# Designing a nanobody against an SCP2 domain

A proline sits in a loop near the end of a bacterial SCP2 domain-containing protein, where the fold brings it close to the chain's first residues. With the neighbouring helices, it forms the site this nanobody addresses. Every structure and outcome here is a computer prediction, with no binding measured.

Target sequence: MPEFPSVEWFRAAADLLNASDSFKRLGTCDAEMGVQVGDRYFEIDFEAFEVKDVKEIDAKRAEELDFVLVQSPEAWRAMIEDIQKNGRATHEYTLNSLDLRSAEEFARGKDYHRRDTFYRFNQTFQEFFDMAAKIPTTFPAGVA

Starting nanobody: EVQLVESGGGLVQAGGSLRLSCVASGITISGNLMAWYRQPPGNERDWVATIHGDSARYADSVKGRFTVSRDNAKNTLYLQMNSLEPEDTATYYCWDFGNKIWGQGTLVTVSS

The two are predicted to dock like this:
Amino acid sequence: MPEFPSVEWFRAAADLLNASDSFKRLGTCDAEMGVQVGDRYFEIDFEAFEVKDVKEIDAKRAEELDFVLVQSPEAWRAMIEDIQKNGRATHEYTLNSLDLRSAEEFARGKDYHRRDTFYRFNQTFQEFFDMAAKIPTTFPAGVA
Amino acid sequence: EVQLVESGGGLVQAGGSLRLSCVASGITISGNLMAWYRQPPGNERDWVATIHGDSARYADSVKGRFTVSRDNAKNTLYLQMNSLEPEDTATYYCWDFGNKIWGQGTLVTVSS
Repeated sequence: MPEFPSVEWFRAAADLLNASDSFKRLGTCDAEMGVQVGDRYFEIDFEAFEVKDVKEIDAKRAEELDFVLVQSPEAWRAMIEDIQKNGRATHEYTLNSLDLRSAEEFARGKDYHRRDTFYRFNQTFQEFFDMAAKIPTTFPAGVA
Repeated sequence: EVQLVESGGGLVQAGGSLRLSCVASGITISGNLMAWYRQPPGNERDWVATIHGDSARYADSVKGRFTVSRDNAKNTLYLQMNSLEPEDTATYYCWDFGNKIWGQGTLVTVSS
């Protein structure tokens, strides 16, 4: 069972999304999406009609991406569990809702023009995370 | 050469059962993330179930009726389909995420 977070988990989400007809209907997306969970960073590269690459990166590389999604490990787990329970994110747990409710920015980036990519392709990134409904998932011990 | 071969499809009456097999050759599927998909005639390919190790997730339309399992000694993935309905008529495919390969598919026809 792939653990969240891990390259294996994000690659499973990417593979499921790439096989999805709804993803193709959303149109092209070119974006370097980062995901920060605790002290670990991941890069998911969208190119045209596919997720082209998934890799674990360091904090320095993460600062160079279009944006990085940031919340606590507990909040990431809650979001994934909501998707798994309901088949997709409920209103409370959509990326847009998490961004609107965050006391700090959820989608972060040094260059605000590049960070705008999060908003421009928001539905594409939401469909990526909605693939969690299809992934048998474990979480690290001690995450509540 | 890496290959997945599905078998076990056929004609069955509504309410019946079938067990599909997906035999892997040229790779070992033990512990791999794998899936079953189906393509109804004239429609898009739909996700049915995903398995990793002993854990699985199912599409709502098949939950409680279908069970995915694997036999690592036989390098084989199974789909047990119970309480079949005409809407389950499709070509069923297995997919290996690690090697990114599809099988050739096996046709299941459920008559009313």

Numbering runs sequentially along each chain, with no antibody scheme. The proline is the target's Pro136, and the nanobody's CDR2 meets it with Thr50 and Arg57. Nearby, binder residues His52 and Ser55 touch the target's Met1. Leu33 in CDR1 and Phe97 in CDR3 face the target helix carrying Ala12, Asp15 and Leu16. Each mutant is compared with its parent, the best design so far.

1. What does Thr50Trp do in CDR2? Predicted binding is far weaker, and the parent stays. The binder's threonine touches the target's Pro136 and hydrogen-bonds to the backbone of Lys134. With tryptophan, the nanobody cannot be placed reliably, probably because a bulky ring cannot stand in for a small, closely fitted hydroxyl.

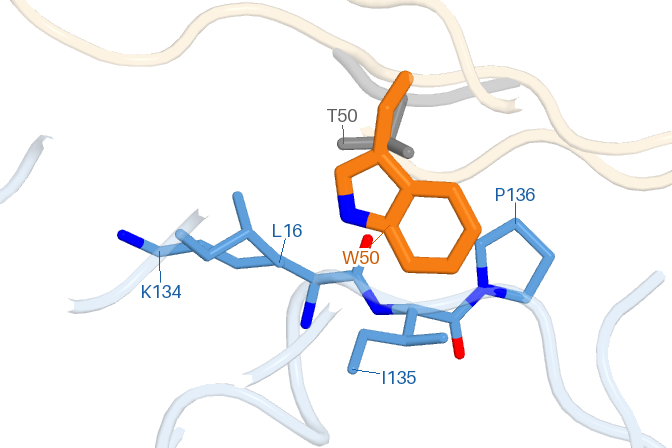
Thr50Trp laid onto the parent's pose, with the old side chain gray, the new one orange and target residues Leu16, Lys134, Ile135 and Pro136 blue. The close-ups each come from a single predicted structure, whose polar contacts are dashed; the description keeps to bonds found in a majority of the models.

2. How does Arg57Phe fare? This mutant is predicted to bind much more weakly and is dropped. Like arginine, phenylalanine lies against the target's Gln84 and Ala133 through Pro136, but it cannot hydrogen-bond to the backbones of Gln84 and Ala133. Those bonds appear to outweigh a new salt bridge between binder Lys100 and target Asp15.

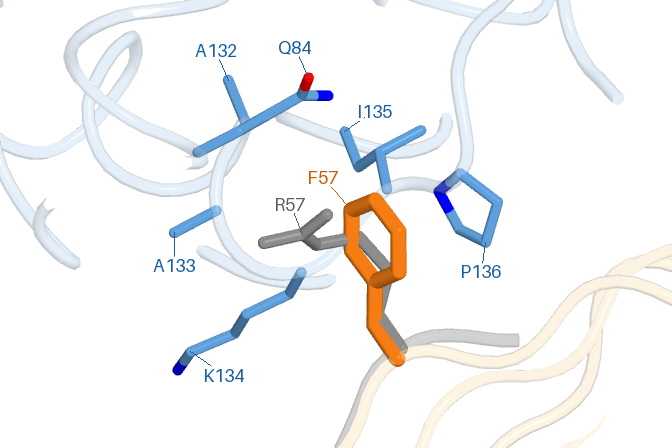
Arg57Phe beside the target's Gln84 and Ala132 through Pro136.

3. What follows from Leu33Phe in CDR1? Predicted binding is stronger, making this the new parent. Leucine reaches only the target's Ala12, whereas phenylalanine also meets Pro2 and Ile135. The larger ring seems to span a hydrophobic patch assembled from distant parts of the chain. The binder's Lys100 also gains its salt bridge to Asp15.

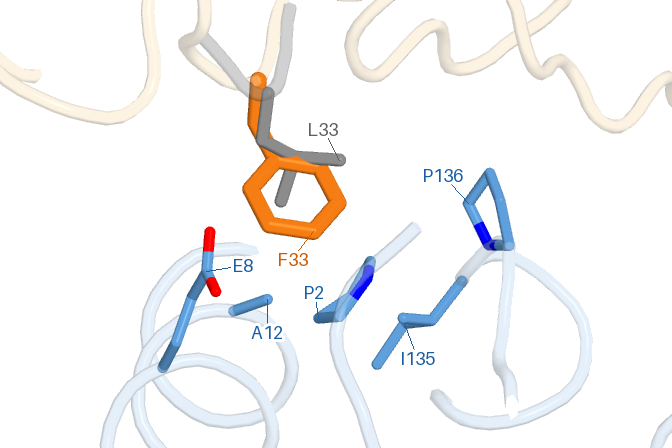
Leu33Phe among the target's Pro2, Ala12 and Ile135.

4. What about His52Val + Phe97Leu? The pair is predicted to bind more tightly and carries forward. Valine gives up histidine's hydrogen bond to the target's Glu8, keeps Met1 and Pro2, and adds Pro136, all nonpolar neighbours. Leu97 leaves the target's Ala12 and Asp15 but retains Leu16, which binder Trp95 now touches too. Neither edit can be credited alone.

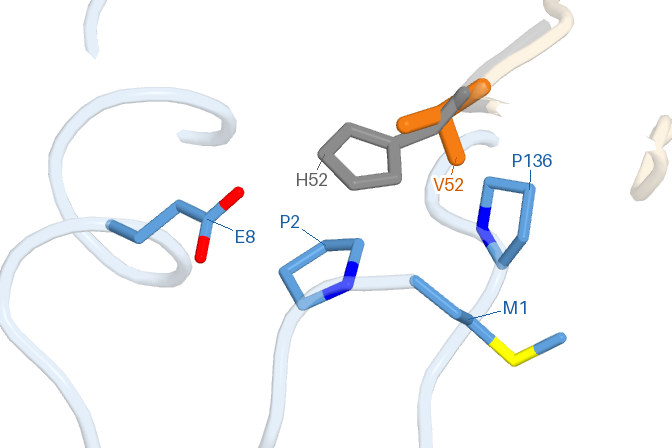
His52Val with the target's Met1, Pro2, Glu8 and Pro136.

5. Where does Ser55Tyr + Arg57Ser lead? To far weaker predicted binding, so the parent stands. Tyr55 keeps the existing contacts with the target's Met1 and Pro136. Ser57 only grazes the stretch arginine covers and loses its backbone hydrogen bonds. That is the likelier cause, although the tyrosine may contribute.

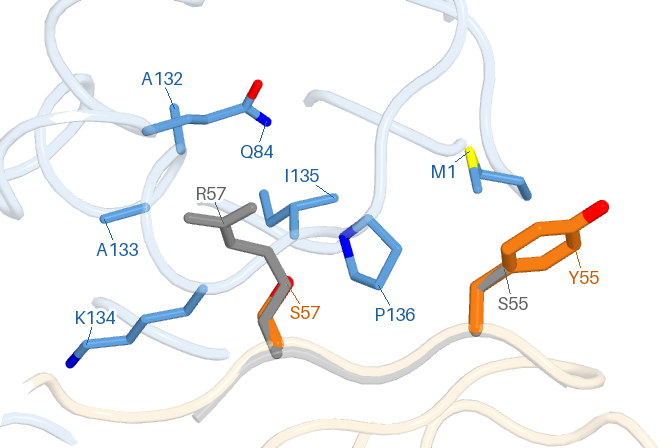
Ser55Tyr + Arg57Ser near the target's Met1, Gln84, Ala133 and Pro136.

6. Does Asn32Arg + Gly53Asp + Ser55Ala change anything? Predicted binding is about the same, and the parent is retained. Asp53 adds a hydrogen bond to the backbone of the target's Met1, while Ala55 preserves serine's contacts with Met1 and Pro136. Binder position 32 has no lasting contact either way. The new bond brings no evident net gain here.

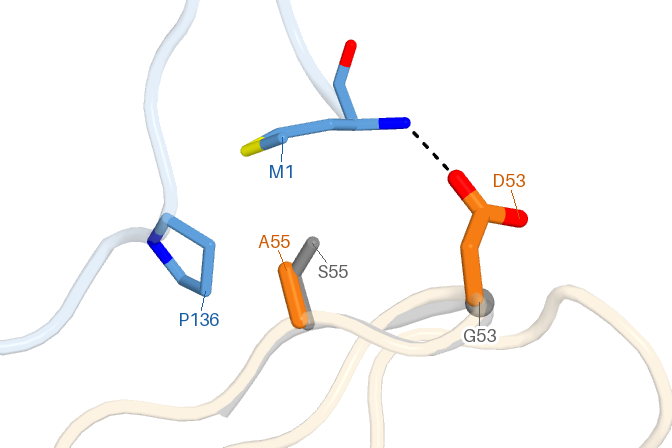
Gly53Asp + Ser55Ala beside the target's Met1 and Pro136.

7. What happens with Thr50Tyr + Gly98Arg? The mutant is predicted to bind far more weakly and is set aside. No dependable binding geometry emerges. In the parent, Gly98 has no regular partner, while Thr50 bonds to the target's Lys134 backbone. Another aromatic ring at position 50 is the natural suspect, though it is not isolated here.

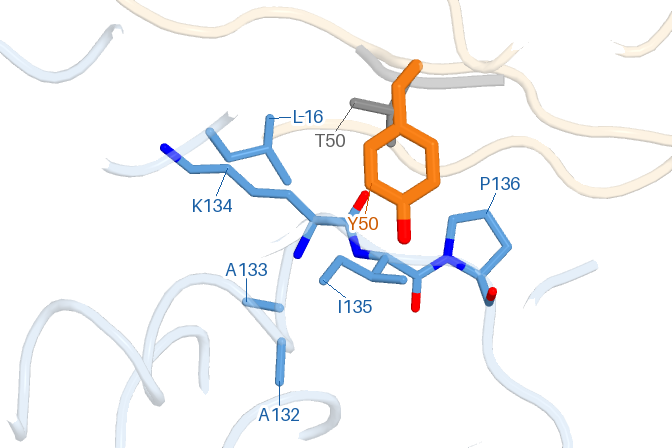
Thr50Tyr laid onto the parent's pose, by the target's Leu16 and Ala132 through Pro136.

8. How does Gly53Asp + Ser55Ala + Asn99Thr compare? Predicted binding is stronger, and all three edits enter the parent. Asp53 again bonds to the target's Met1 backbone, and Ala55 rests against Met1 and Pro136. The binder's Phe33 gains target Leu16, while Leu97 moves from Leu16 to Ala12. Unlike mutant 6, this one has Thr99 and lacks Arg32, but neither steadily touches the target, so their contacts do not explain the difference.

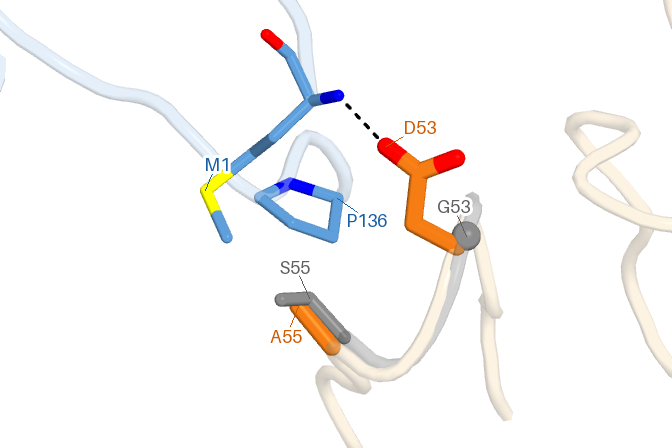
Gly53Asp + Ser55Ala with the target's Met1 and Pro136.

9. What is the effect of Trp95Tyr in CDR3? It is predicted to bind more weakly, so tryptophan stays. Tryptophan covers the target's Asp15, Leu16 and Ala19, while tyrosine reaches only Ala19, suggesting that this helix suits the broader ring. Elsewhere, binder Phe33 loses Leu16, Leu97 shifts back to it, and framework Arg45 loses a backbone hydrogen bond to the target's Asp21.

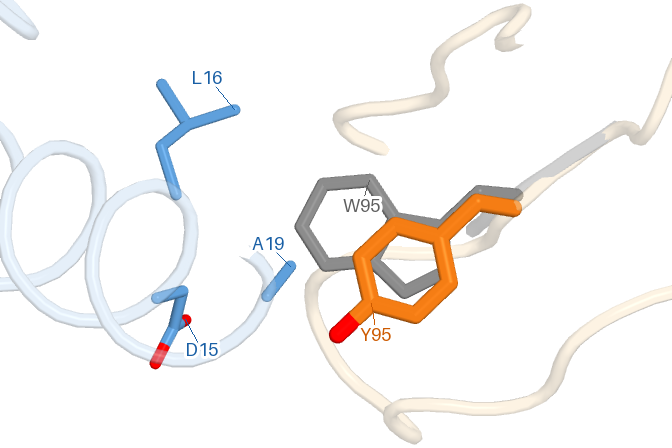
Trp95Tyr facing the target's Asp15, Leu16 and Ala19.

10. And Val52Leu + Ala55Ser? Predicted binding is much weaker, and neither edit is kept. Leu52 loses the target's Pro136, and Ser55 loses Met1. The hydrogen bonds from binder Asp53 and Arg45 also disappear, as does Phe33's contact with Leu16. The longer leucine may nudge the whole interface out of position.

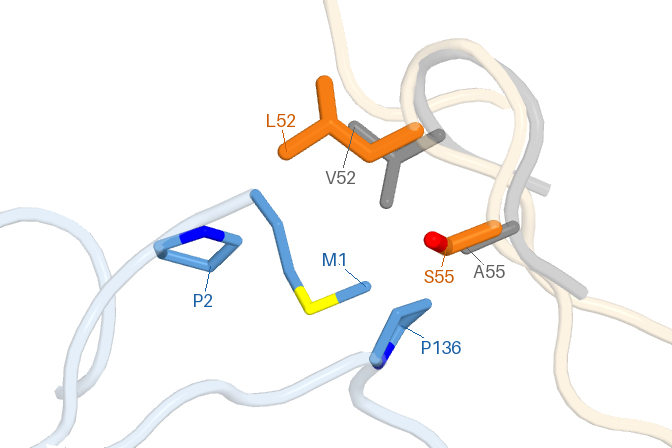
Val52Leu + Ala55Ser near the target's Met1, Pro2 and Pro136.

11. What comes of Arg57Ile + Trp95Asn? The mutant is predicted to bind far more weakly and is discarded. Its position on the target is uncertain. Isoleucine's side chain cannot make arginine's bonds to the target's Gln84 and Ala133, and asparagine offers the helix much less surface than tryptophan. Both losses plausibly matter.

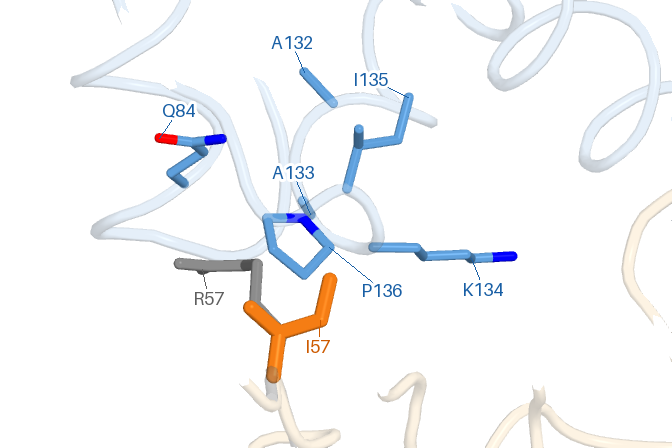
Arg57Ile laid onto the parent's pose, by the target's Gln84 and Ala132 through Pro136.

12. How does Asn32Arg + Asp53Lys + Arg57Gln turn out? Predicted binding is weaker, leaving the parent in place. Lys53 merely brushes the target's Met1, where aspartate makes a hydrogen bond. Gln57 touches Lys134 and Pro136 but loses arginine's backbone bonds, perhaps because it is too short. Arg32 again finds no steady partner, and the cost cannot be divided among the edits.

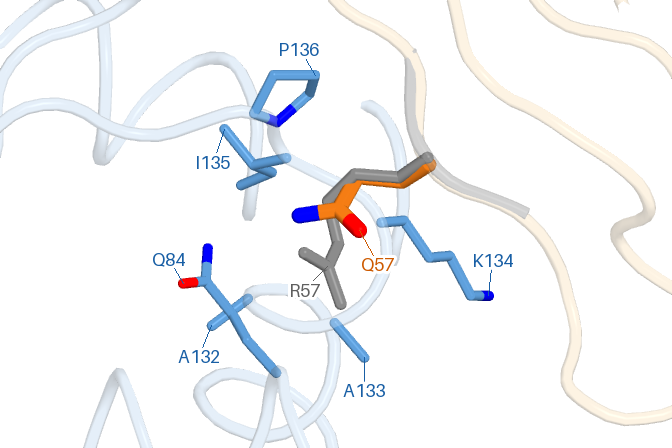
Arg57Gln beside the target's Gln84 and Ala132 through Pro136.

13. What does Thr50Val + Arg57Met do? It makes predicted binding far weaker and goes no further. Neither new residue holds a consistent contact, whereas both originals bond to the target's backbone. Valine resembles threonine in shape, and methionine is long and flexible like arginine, so the missing polar groups are a likely explanation.

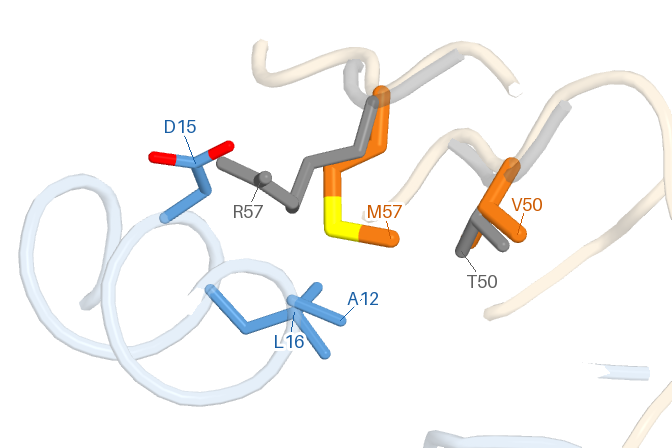
Thr50Val + Arg57Met, with the parent laid onto the new pose and the target's Ala12, Asp15 and Leu16 drawn.

14. What about Ala55Ser alone? Predicted binding is essentially unchanged, and the parent keeps alanine. Serine stays against the target's Pro136 but lets go of Met1, apparently at little cost. This points to Val52Leu, alone or in combination with serine, as the source of the drop in mutant 10.

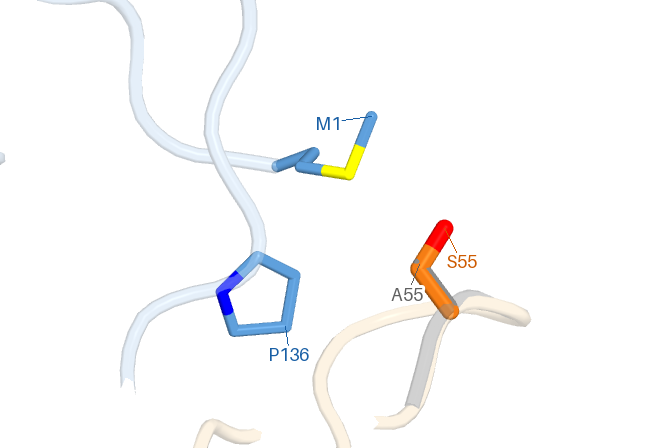
Ala55Ser next to the target's Met1 and Pro136.

15. Where does Phe33Tyr + Thr50Trp + Lys100Tyr land? It is predicted to bind much more weakly, so the parent remains. No trustworthy complex forms in the model. The edits add a hydroxyl at the hydrophobic patch, remove the threonine that bonds to target Lys134, and erase the charge that pairs with target Asp15. Given mutant 1, Thr50Trp could be enough, leaving the other edits hard to judge.

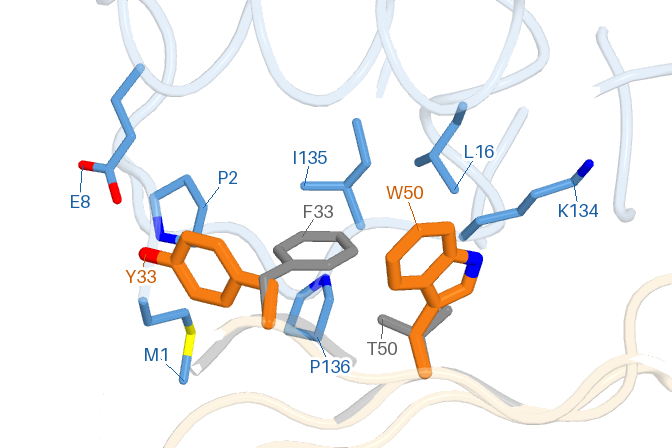
Phe33Tyr + Thr50Trp laid onto the parent's pose, near the target's Pro2, Leu16, Lys134 and Pro136.

16. What happens with Phe33Val? Predicted binding is far weaker, and phenylalanine is retained. The parent's ring touches the target's Pro2, Ala12, Leu16, Ile135 and Pro136, while valine maintains none of these contacts. Binder Arg45 also loses its bond to Asp21. A hydrophobic side chain seems to need enough reach to be useful here.

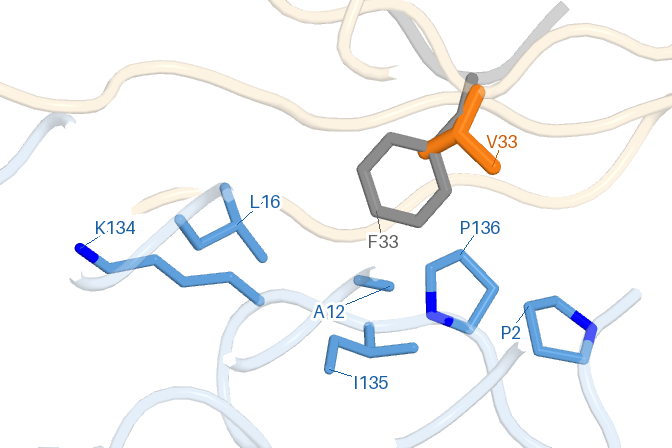
Phe33Val among the target's Pro2, Ala12, Leu16, Ile135 and Pro136.

The best design overall is mutant 8, which is predicted to bind far more tightly than the start, with a confidently modelled interface. It carries Leu33Phe + His52Val + Gly53Asp + Ser55Ala + Phe97Leu + Asn99Thr.

Final nanobody: EVQLVESGGGLVQAGGSLRLSCVASGITISGNFMAWYRQPPGNERDWVATIVDDAARYADSVKGRFTVSRDNAKNTLYLQMNSLEPEDTATYYCWDLGTKIWGQGTLVTVSS

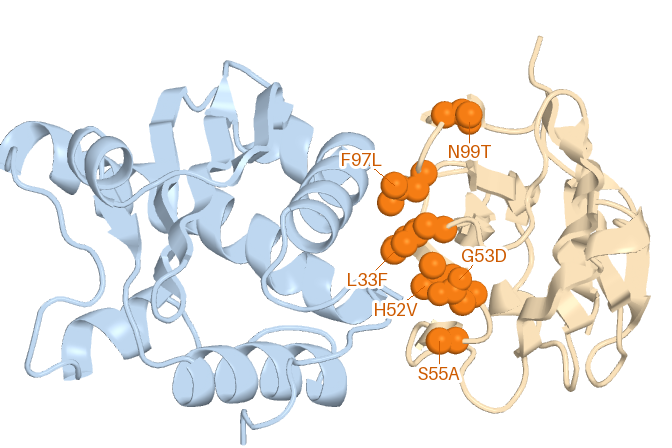
The final complex, with the target pale blue, the binder pale orange and side chains that differ from the start as orange spheres.

The predictions favor a binder that combines broad rings with hydrogen bonds to the target's backbone. Phe33 fills the hydrophobic patch, and Trp95 covers the helix around target Leu16. Small, polar Thr50 bonds to target Lys134, while the long Arg57 reaches Gln84 and Ala133.

Around the target's Met1 and Pro136, the favored binder residues are a compact Val52, a hydrogen-bonding Asp53 and a small alanine or serine at 55. Val52, Asp53, Leu97 and Thr99 all arrive in groups, so their individual value is uncertain. Binder Trp47 rests against target Lys134, and salt bridges join binder Glu44 to Arg25 and Lys100 to Asp15. The predictions argue against aromatic bulk at 50, smaller side chains at 33 or 95, replacing Arg57 and, probably, leucine at 52.